Student: The target is a bacterial GIY-YIG domain-containing protein.

Its sequence: MYYVYILQSEKDKSRYIGATADLQKRVKQHNGHGTKSTKLKTPYILLWYCTFVEKEKAYAFEKYLKSSSGYAFTKKRLI

The starting antibody Fv, numbered sequentially along each chain: VH: EVQLVQSGAEVKKPGASVKVSCKASGYTFTKHLIHWVRQAPGQGLEWIGGIQPGIDLAFYRRKFQGRVTMTADTSTSTVYMELSSLRSEDTAVYYCARWDQFELYYHYWGQGTLVTVSS VL: DVQVTQSPSSLSASVGDRVTITCRSSWSVTTSYGYNFLSWYLHKPGKAPQLLIYEASNRASGVPDRFSGSGSGTDFTLTISSLQPEDFATYYCQQTVNAPFTFGQGTKVEIK

Modelled complex:
Amino acid sequence: MYYVYILQSEKDKSRYIGATADLQKRVKQHNGHGTKSTKLKTPYILLWYCTFVEKEKAYAFEKYLKSSSGYAFTKKRLI
Amino acid sequence: EVQLVQSGAEVKKPGASVKVSCKASGYTFTKHLIHWVRQAPGQGLEWIGGIQPGIDLAFYRRKFQGRVTMTADTSTSTVYMELSSLRSEDTAVYYCARWDQFELYYHYWGQGTLVTVSS
Amino acid sequence: DVQVTQSPSSLSASVGDRVTITCRSSWSVTTSYGYNFLSWYLHKPGKAPQLLIYEASNRASGVPDRFSGSGSGTDFTLTISSLQPEDFATYYCQQTVNAPFTFGQGTKVEIK
């Protein structure tokens, strides 16, 4: 089971898009002692997520959401 | 029909903790987020945070970070919100509400739980 | 955080009056594709809030036609075309574009 997700930083309102096999663990990492890029923007709020059975499909969808077309799509509502 | 039924009113002293329950029925509990909103006397509504029960993933408004914990029990379809280190300003009616992640609103609410913090 | 301010804070009105409440946000709540993520709620003491309007102008299921919403960007309006006895309550707008999802301070509509 693979997850594609959208988080929002409460600090600067920026959105983070990712994919993972373990969403709970990944969000804890973003909100805990994460990378330099995420550590300064905590806390993150889960705005949206979906699931995929196949890893390749999840990461393809993540790539789409990170594109300009995908950003516009997230503002219209996802399926 | 979707229902959210909360635990009864609580009276607590400063420094204590409170744990409010919200039992869901009439929908697939693990597929929907639950948010928590409170209203202190004479004040407006204030968002606290939320939880996805299906993956037990909680997130909190910054001002509550470190004092609030949200958990879920899928076997009873129940979400819990625990607020620690209570102060008099935490006196409020606490609501659980089902979040619509596509329409971004709350259509279904619990009846509210009054938490009174008094010395 | 996005600040949301309602006007007026309270008003007195009679049954049958037209009532207008405004909601102003410190940041635009309109997306680049024109979606306005601003909702209106009705709240009576001892009861849970009730959703009235979502996406600025859409009535929620079961909400009477006398309730209407309009606006975009930073300025939004809830209108009650002919106030009924059950409409005396406190009204809240809420933005859900940016966390934390902030509510206005409320507008109390009272019997004159």

Tutor: All the structures and binding outcomes here come from computation, and none has been measured.

Student: What does light-chain Y35H do?

Tutor: It ranks about level with the start, which stays the current lead. The start has no reliably predicted placement on the target. In the variant, H35 in CDR-L1 hydrogen-bonds to the backbone of target K76, but that contact brings no clear advantage.

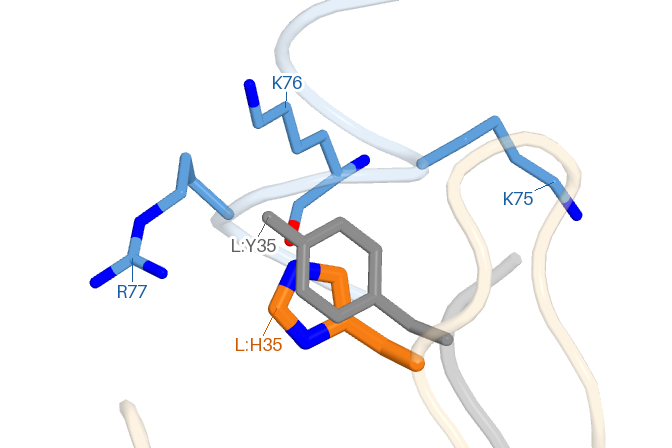
Light-chain Y35H near target K75, K76 and R77, with the old side chain gray, the new one orange and target residues blue. Throughout, dashed lines are the polar contacts of just the one model drawn; the text goes by what most predictions agree on, which may be fewer bonds.

Student: How about light-chain N98S?

Tutor: It ranks lower than the start and is dropped. Serine keeps this CDR-L3 position polar but has a shorter reach than asparagine. Neither design docks convincingly, so contacts cannot explain the loss.

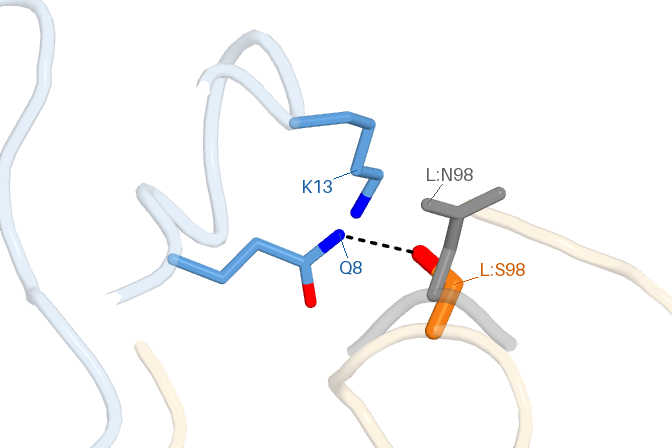
Light-chain N98S beside target Q8 and K13.

Student: What if light-chain E55W, V97Q and P100R come together?

Tutor: That variant underperforms the start in silico. It replaces an acid in CDR-L2 with a large aromatic ring, while CDR-L3 gains an amide and trades a rigid proline for a flexible, positive arginine. The binding geometry stays uncertain, and no single edit can be blamed.

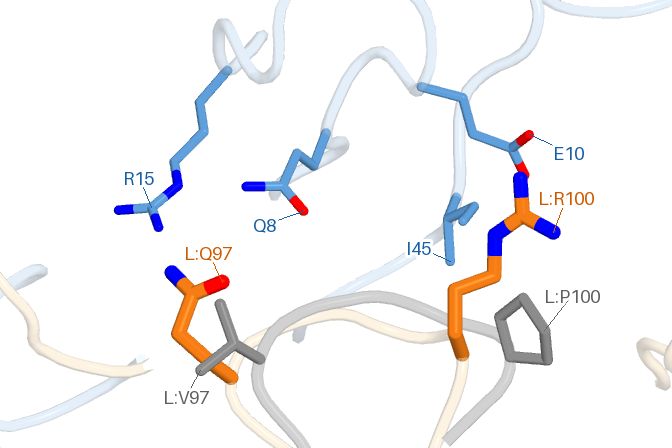
Light-chain P100R and V97Q near target Q8, E10, R15 and I45, with the old binder laid onto the new pose.

Student: And heavy-chain F59V and E103D with light-chain P100K?

Tutor: This is a poorer predicted binder, so the start remains the current lead. CDR-H2 loses an aromatic ring, an acid in CDR-H3 gets shorter, and CDR-L3 gains a positive charge. With no dependable complex before or after, the cause stays open.

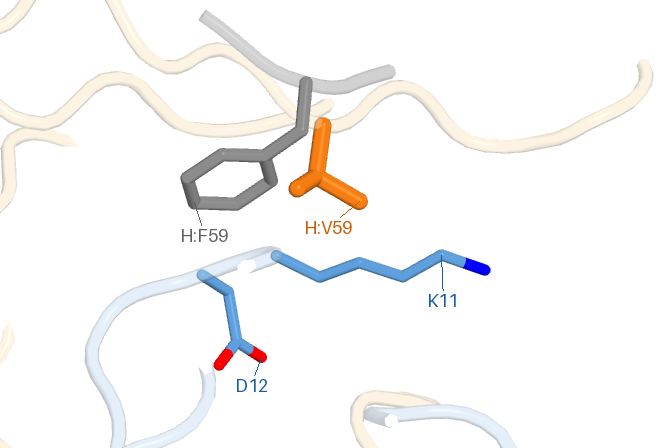
Heavy-chain F59V near target K11 and D12, with the old binder superimposed on the new pose.

Student: What happens with heavy-chain F102H alone?

Tutor: It gives a predicted loss against the start. Histidine keeps a ring in CDR-H3, though a smaller and more polar one. Neither version settles into a trustworthy orientation, so I cannot point to a lost contact.

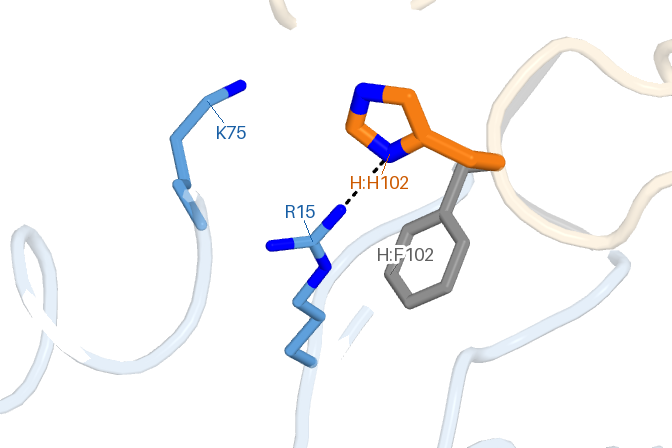
Heavy-chain F102H near target R15 and K75, with the old binder placed in the new pose.

Student: How does heavy-chain L104R fare?

Tutor: It outperforms the start in silico and becomes the current lead. With leucine there is no well-defined complex, whereas R104 in CDR-H3 hydrogen-bonds to the backbone of target L78, near the C-terminus. Arginine is long and carries hydrogen-bond donors that leucine's side chain lacks, so it plausibly anchors the loop. It also sits near target R15, another positive charge, but any repulsion appears to be outweighed.

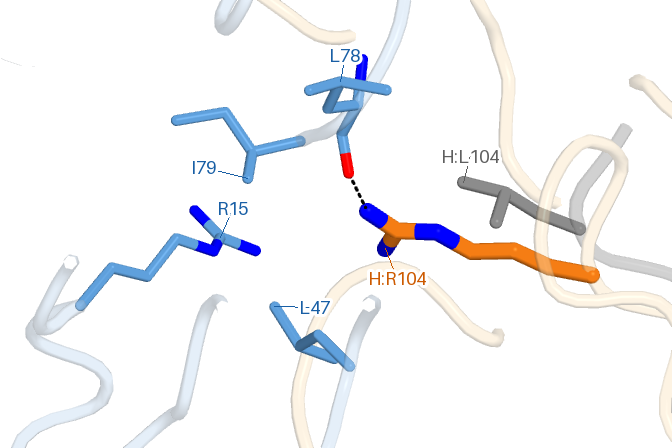
Heavy-chain L104R among target R15, L47, L78 and I79.

Student: With that arginine carried forward, what does heavy-chain Q101V do?

Tutor: It ranks lower than the current lead. Q101 in CDR-H3 rests against target W48 and hydrogen-bonds to the backbone of target Y49. Valine keeps the packing but has no polar group for that bond, and heavy-chain F102 also loses its contact with W48. The amide probably helps hold the loop against this target strand, and Q101 stays.

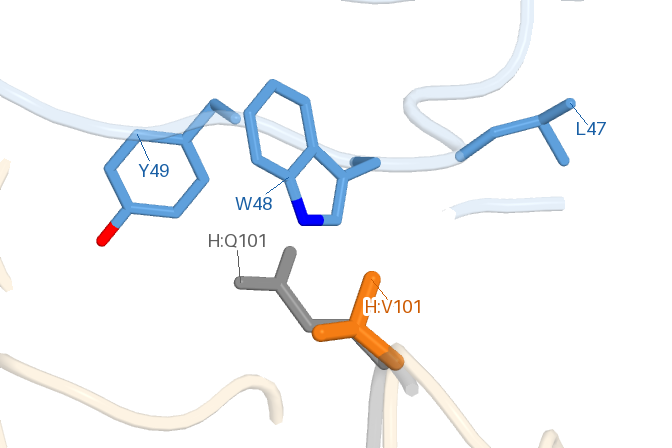
Heavy-chain Q101V beside target L47, W48 and Y49.

Student: What about heavy-chain F102E, next door?

Tutor: That is a predicted gain, and the variant becomes the current lead. Phenylalanine lies against target W48, while glutamate hydrogen-bonds to it. Tryptophan offers both a flat nonpolar face and a ring NH, so either partner makes chemical sense. The new bond may explain the gain, but polarity alone is no rule here, since histidine ranks lower in the starting background.

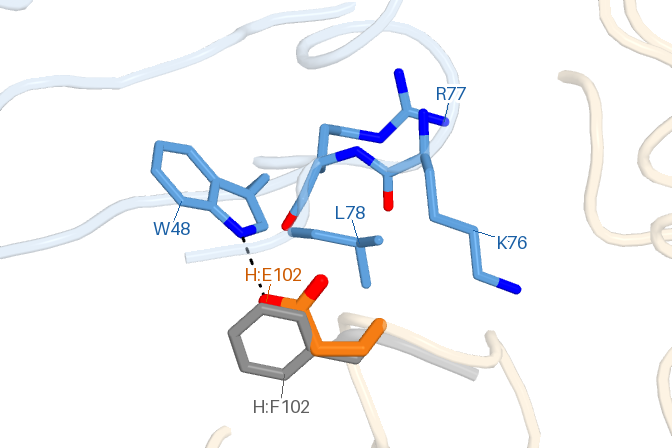
Heavy-chain F102E with target W48, K76, R77 and L78.

Student: Suppose heavy-chain E102D is combined with light-chain T31E and A99W.

Tutor: The variant ranks far lower and is set aside. In the current lead, heavy-chain E102 bonds to target W48 and light-chain T31 grazes target K75. Light-chain A99 nestles against target I45, and its backbone hydrogen-bonds to target Q8 and K13. After the edits, the complex is no longer reliably predicted. Tryptophan may crowd alanine's niche, or aspartate may fall short of W48, but the effects cannot be separated.

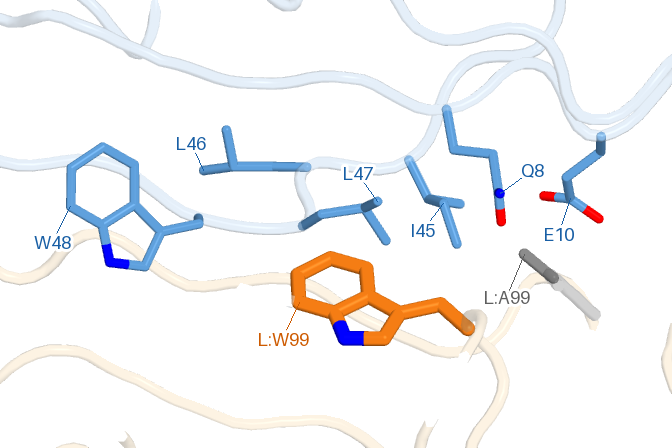
Light-chain A99W near target Q8, E10 and I45 through W48.

Student: What comes of heavy-chain L57G with light-chain Y33W and F37T?

Tutor: A large predicted loss, so the current lead stands. Heavy-chain L57 lies against target L23 and V27 on a helix, light-chain Y33 meets target A72 and K75, and light-chain F37 has no consistent partner. The variant has no convincing placement at all. Glycine removes a hydrophobic side chain and may loosen CDR-H2, though reshaping the CDR-L1 aromatics could matter as much.

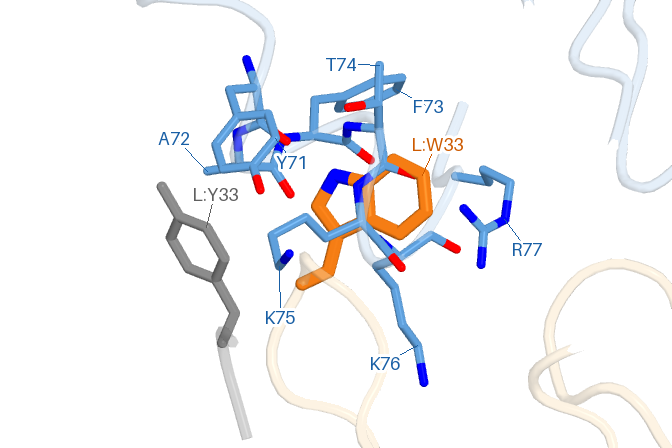
Light-chain Y33W beside target Y71 through R77, with the variant laid onto the earlier design's pose.

Student: And light-chain V97R by itself?

Tutor: It is a far poorer predicted binder. V97 in CDR-L3 only brushes target Q8, yet with arginine the docking becomes uncertain. So slight a contact does not explain the loss. Perhaps a long, charged side chain disturbs the loop that presents light-chain A99 to the target. Valine stays.

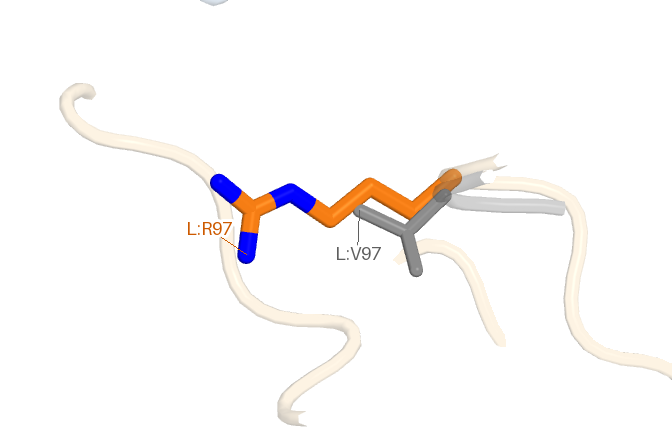
Light-chain V97R, with the variant superimposed on the earlier design's pose and no target residue close enough to draw.

Student: How do heavy-chain E102F and light-chain T31N and Y35R do together?

Tutor: They rank far higher, and all three enter the current lead. Heavy-chain F102 gives up the hydrogen bond to target W48 and packs against W48 and L78. Where light-chain T31 hardly reaches target K75, N31 rests on it and hydrogen-bonds to the backbone of K75 and I79. Light-chain Y35 leans on target K76, whereas R35 bonds to the backbone of K76, R77 and L78. Elsewhere, heavy-chain R104 gains a bond to the backbone of target L47, while light-chain Y33 and N98 lose some packing.

Student: How does that square with F102E?

Tutor: The light-chain pair is all that separates this variant from the lower-ranked design carrying only L104R, so together they help, probably by offering donors to the target's C-terminal backbone. Their individual shares are unknown, as is whether F102 or E102 suits them better.

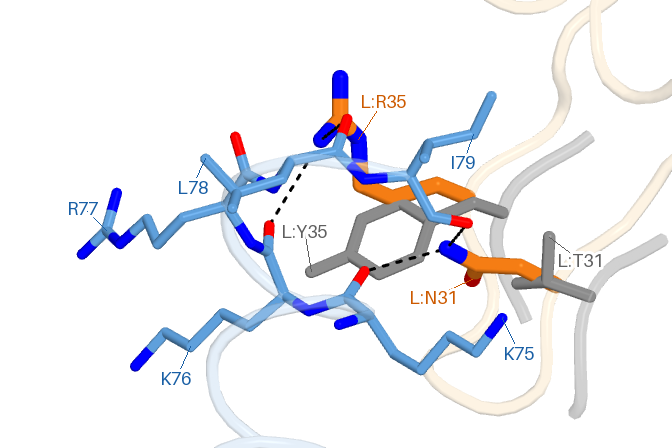
Light-chain Y35R and T31N along target K75 through I79.

Student: What does heavy-chain D56Y do from there?

Tutor: It underperforms the current lead in silico and is not kept. This CDR-H2 residue bonds to target Q24 through its own backbone, so tyrosine preserves the link. Some packing appears elsewhere, including heavy-chain L57 against target L46, but light-chain R35 loses its bonds to the backbone of target R77 and L78. The larger side chain may shift how the whole Fv sits.

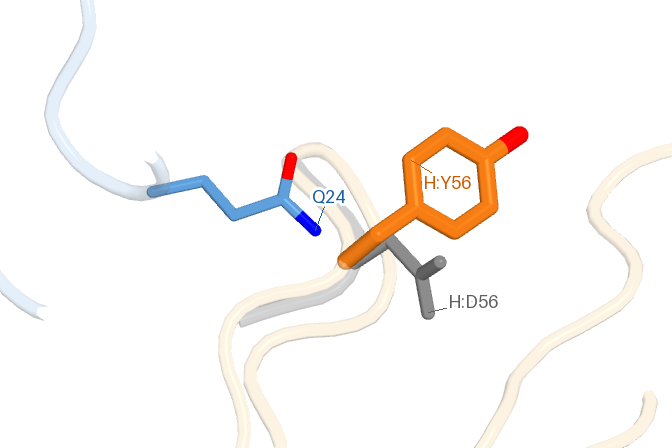
Heavy-chain D56Y next to target Q24.

Student: And light-chain S32F?

Tutor: The predicted loss is large, so serine stays. S32 skims target Y71 and K75, while phenylalanine finds no lasting partner. Light-chain Y33 and N98 gain packing, but light-chain N31 stops packing against target K75. Hydrogen bonds also vanish from light-chain R35 to the backbone of target L78, and from heavy-chain R104 to that of target L47. A small residue here seems to let CDR-L1 seat properly.

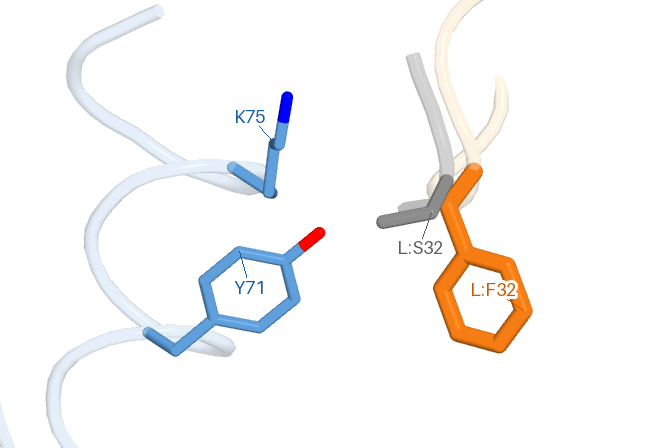
Light-chain S32F near target Y71 and K75.

Student: What about heavy-chain L33F and D56Y plus light-chain P100E?

Tutor: That combination ranks far lower and is dropped. Heavy-chain F33 keeps leucine's contact with target Y49 and adds L46, and heavy-chain Y56 retains the backbone bond to target Q24. Light-chain E100 lies against target E10 as proline does, but now two negative charges meet. It forms a salt bridge with target K13, while light-chain D1 and A99 lose their links to that lysine. Repulsion and competition for K13 are plausible costs, though D56Y is already unfavorable alone.

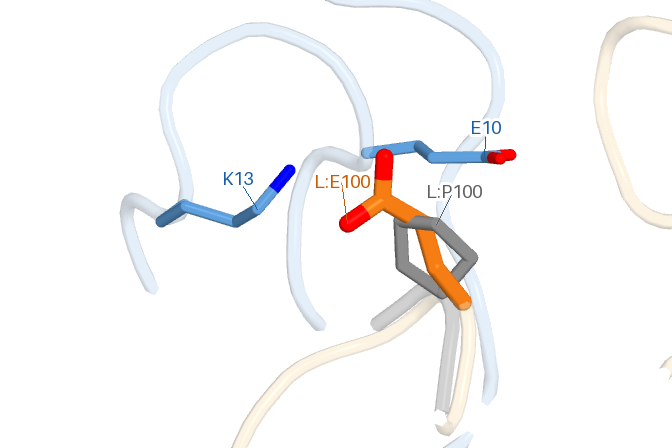
Light-chain P100E with target E10 and K13.

Student: How does heavy-chain Q52V compare?

Tutor: It is a better predicted binder and becomes the current lead. Q52 in CDR-H2 both touches and hydrogen-bonds to target Y49, and valine keeps only the packing. Nearby, heavy-chain I55 gains a backbone hydrogen bond to target Q24, and heavy-chain L57 now rests on Q24 too. A compact nonpolar residue may let the loop settle against that helix, even though light-chain R35 loses its bond to the backbone of target R77.

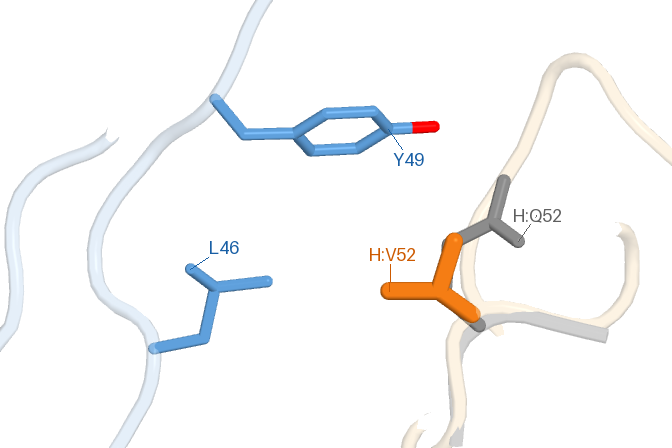
Heavy-chain Q52V beside target L46 and Y49.

Student: What happens with light-chain Y33D?

Tutor: It underperforms by a wide margin in silico. Y33 spans target K75 and K76, whereas aspartate touches only K76 and forms no salt bridge. Heavy-chain F102 also loses target L78, heavy-chain R104 its bond to target L47, and light-chain N31 its packing against K75. Lysines have long hydrocarbon stems, and these two appear better served here by a broad ring than by a short acid.

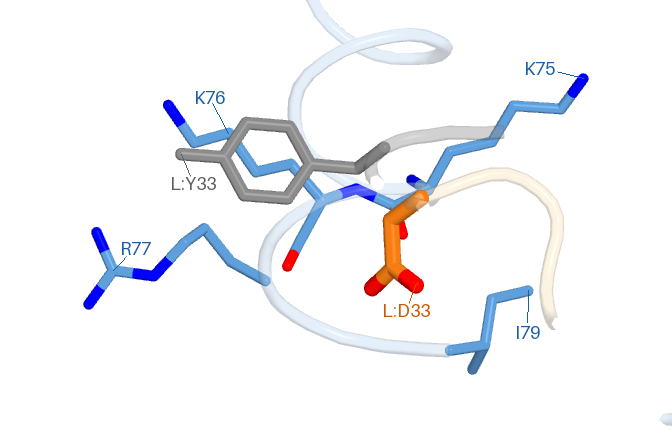
Light-chain Y33D near target K75, K76, R77 and I79.

Student: Which design ranks highest overall?

Tutor: The one carrying heavy-chain Q52V and L104R with light-chain T31N and Y35R. It ranks far higher than the start, and its interface is confidently predicted.

Its sequence: VH: EVQLVQSGAEVKKPGASVKVSCKASGYTFTKHLIHWVRQAPGQGLEWIGGIVPGIDLAFYRRKFQGRVTMTADTSTSTVYMELSSLRSEDTAVYYCARWDQFERYYHYWGQGTLVTVSS VL: DVQVTQSPSSLSASVGDRVTITCRSSWSVTNSYGRNFLSWYLHKPGKAPQLLIYEASNRASGVPDRFSGSGSGTDFTLTISSLQPEDFATYYCQQTVNAPFTFGQGTKVEIK

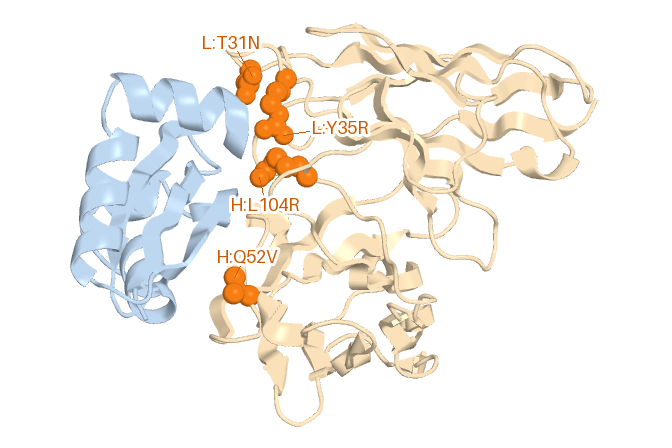
The whole final complex, with the target pale blue, the binder pale orange and side chains that differ from the start as orange spheres.

Student: So what does this target want from a binder?

Tutor: The predictions favor hydrogen-bond donors that reach its backbone: light-chain N31 and R35 along target K75 to I79, and heavy-chain Q101 and R104 at target Y49 and L47. They also favor aromatic packing, with light-chain Y33 across target K75 and K76 and heavy-chain F102 against target W48 and L78, although glutamate outranks that phenylalanine in an earlier background.

Nonpolar side chains carry much of the remaining modelled interface. Heavy-chain L33 and V52 meet target Y49, heavy-chain I55 and L57 cover the helix around target L23, and heavy-chain F59 and light-chain A99 flank target I45.

The predictions disfavor bulky rings at light-chain 32 and heavy-chain 56, arginine at light-chain 97, aspartate at light-chain 33, and losing the amide at heavy-chain 101 or light-chain 98. Enlarging light-chain A99 or putting a charge at light-chain 100 also looks risky, though that evidence comes only from combined edits.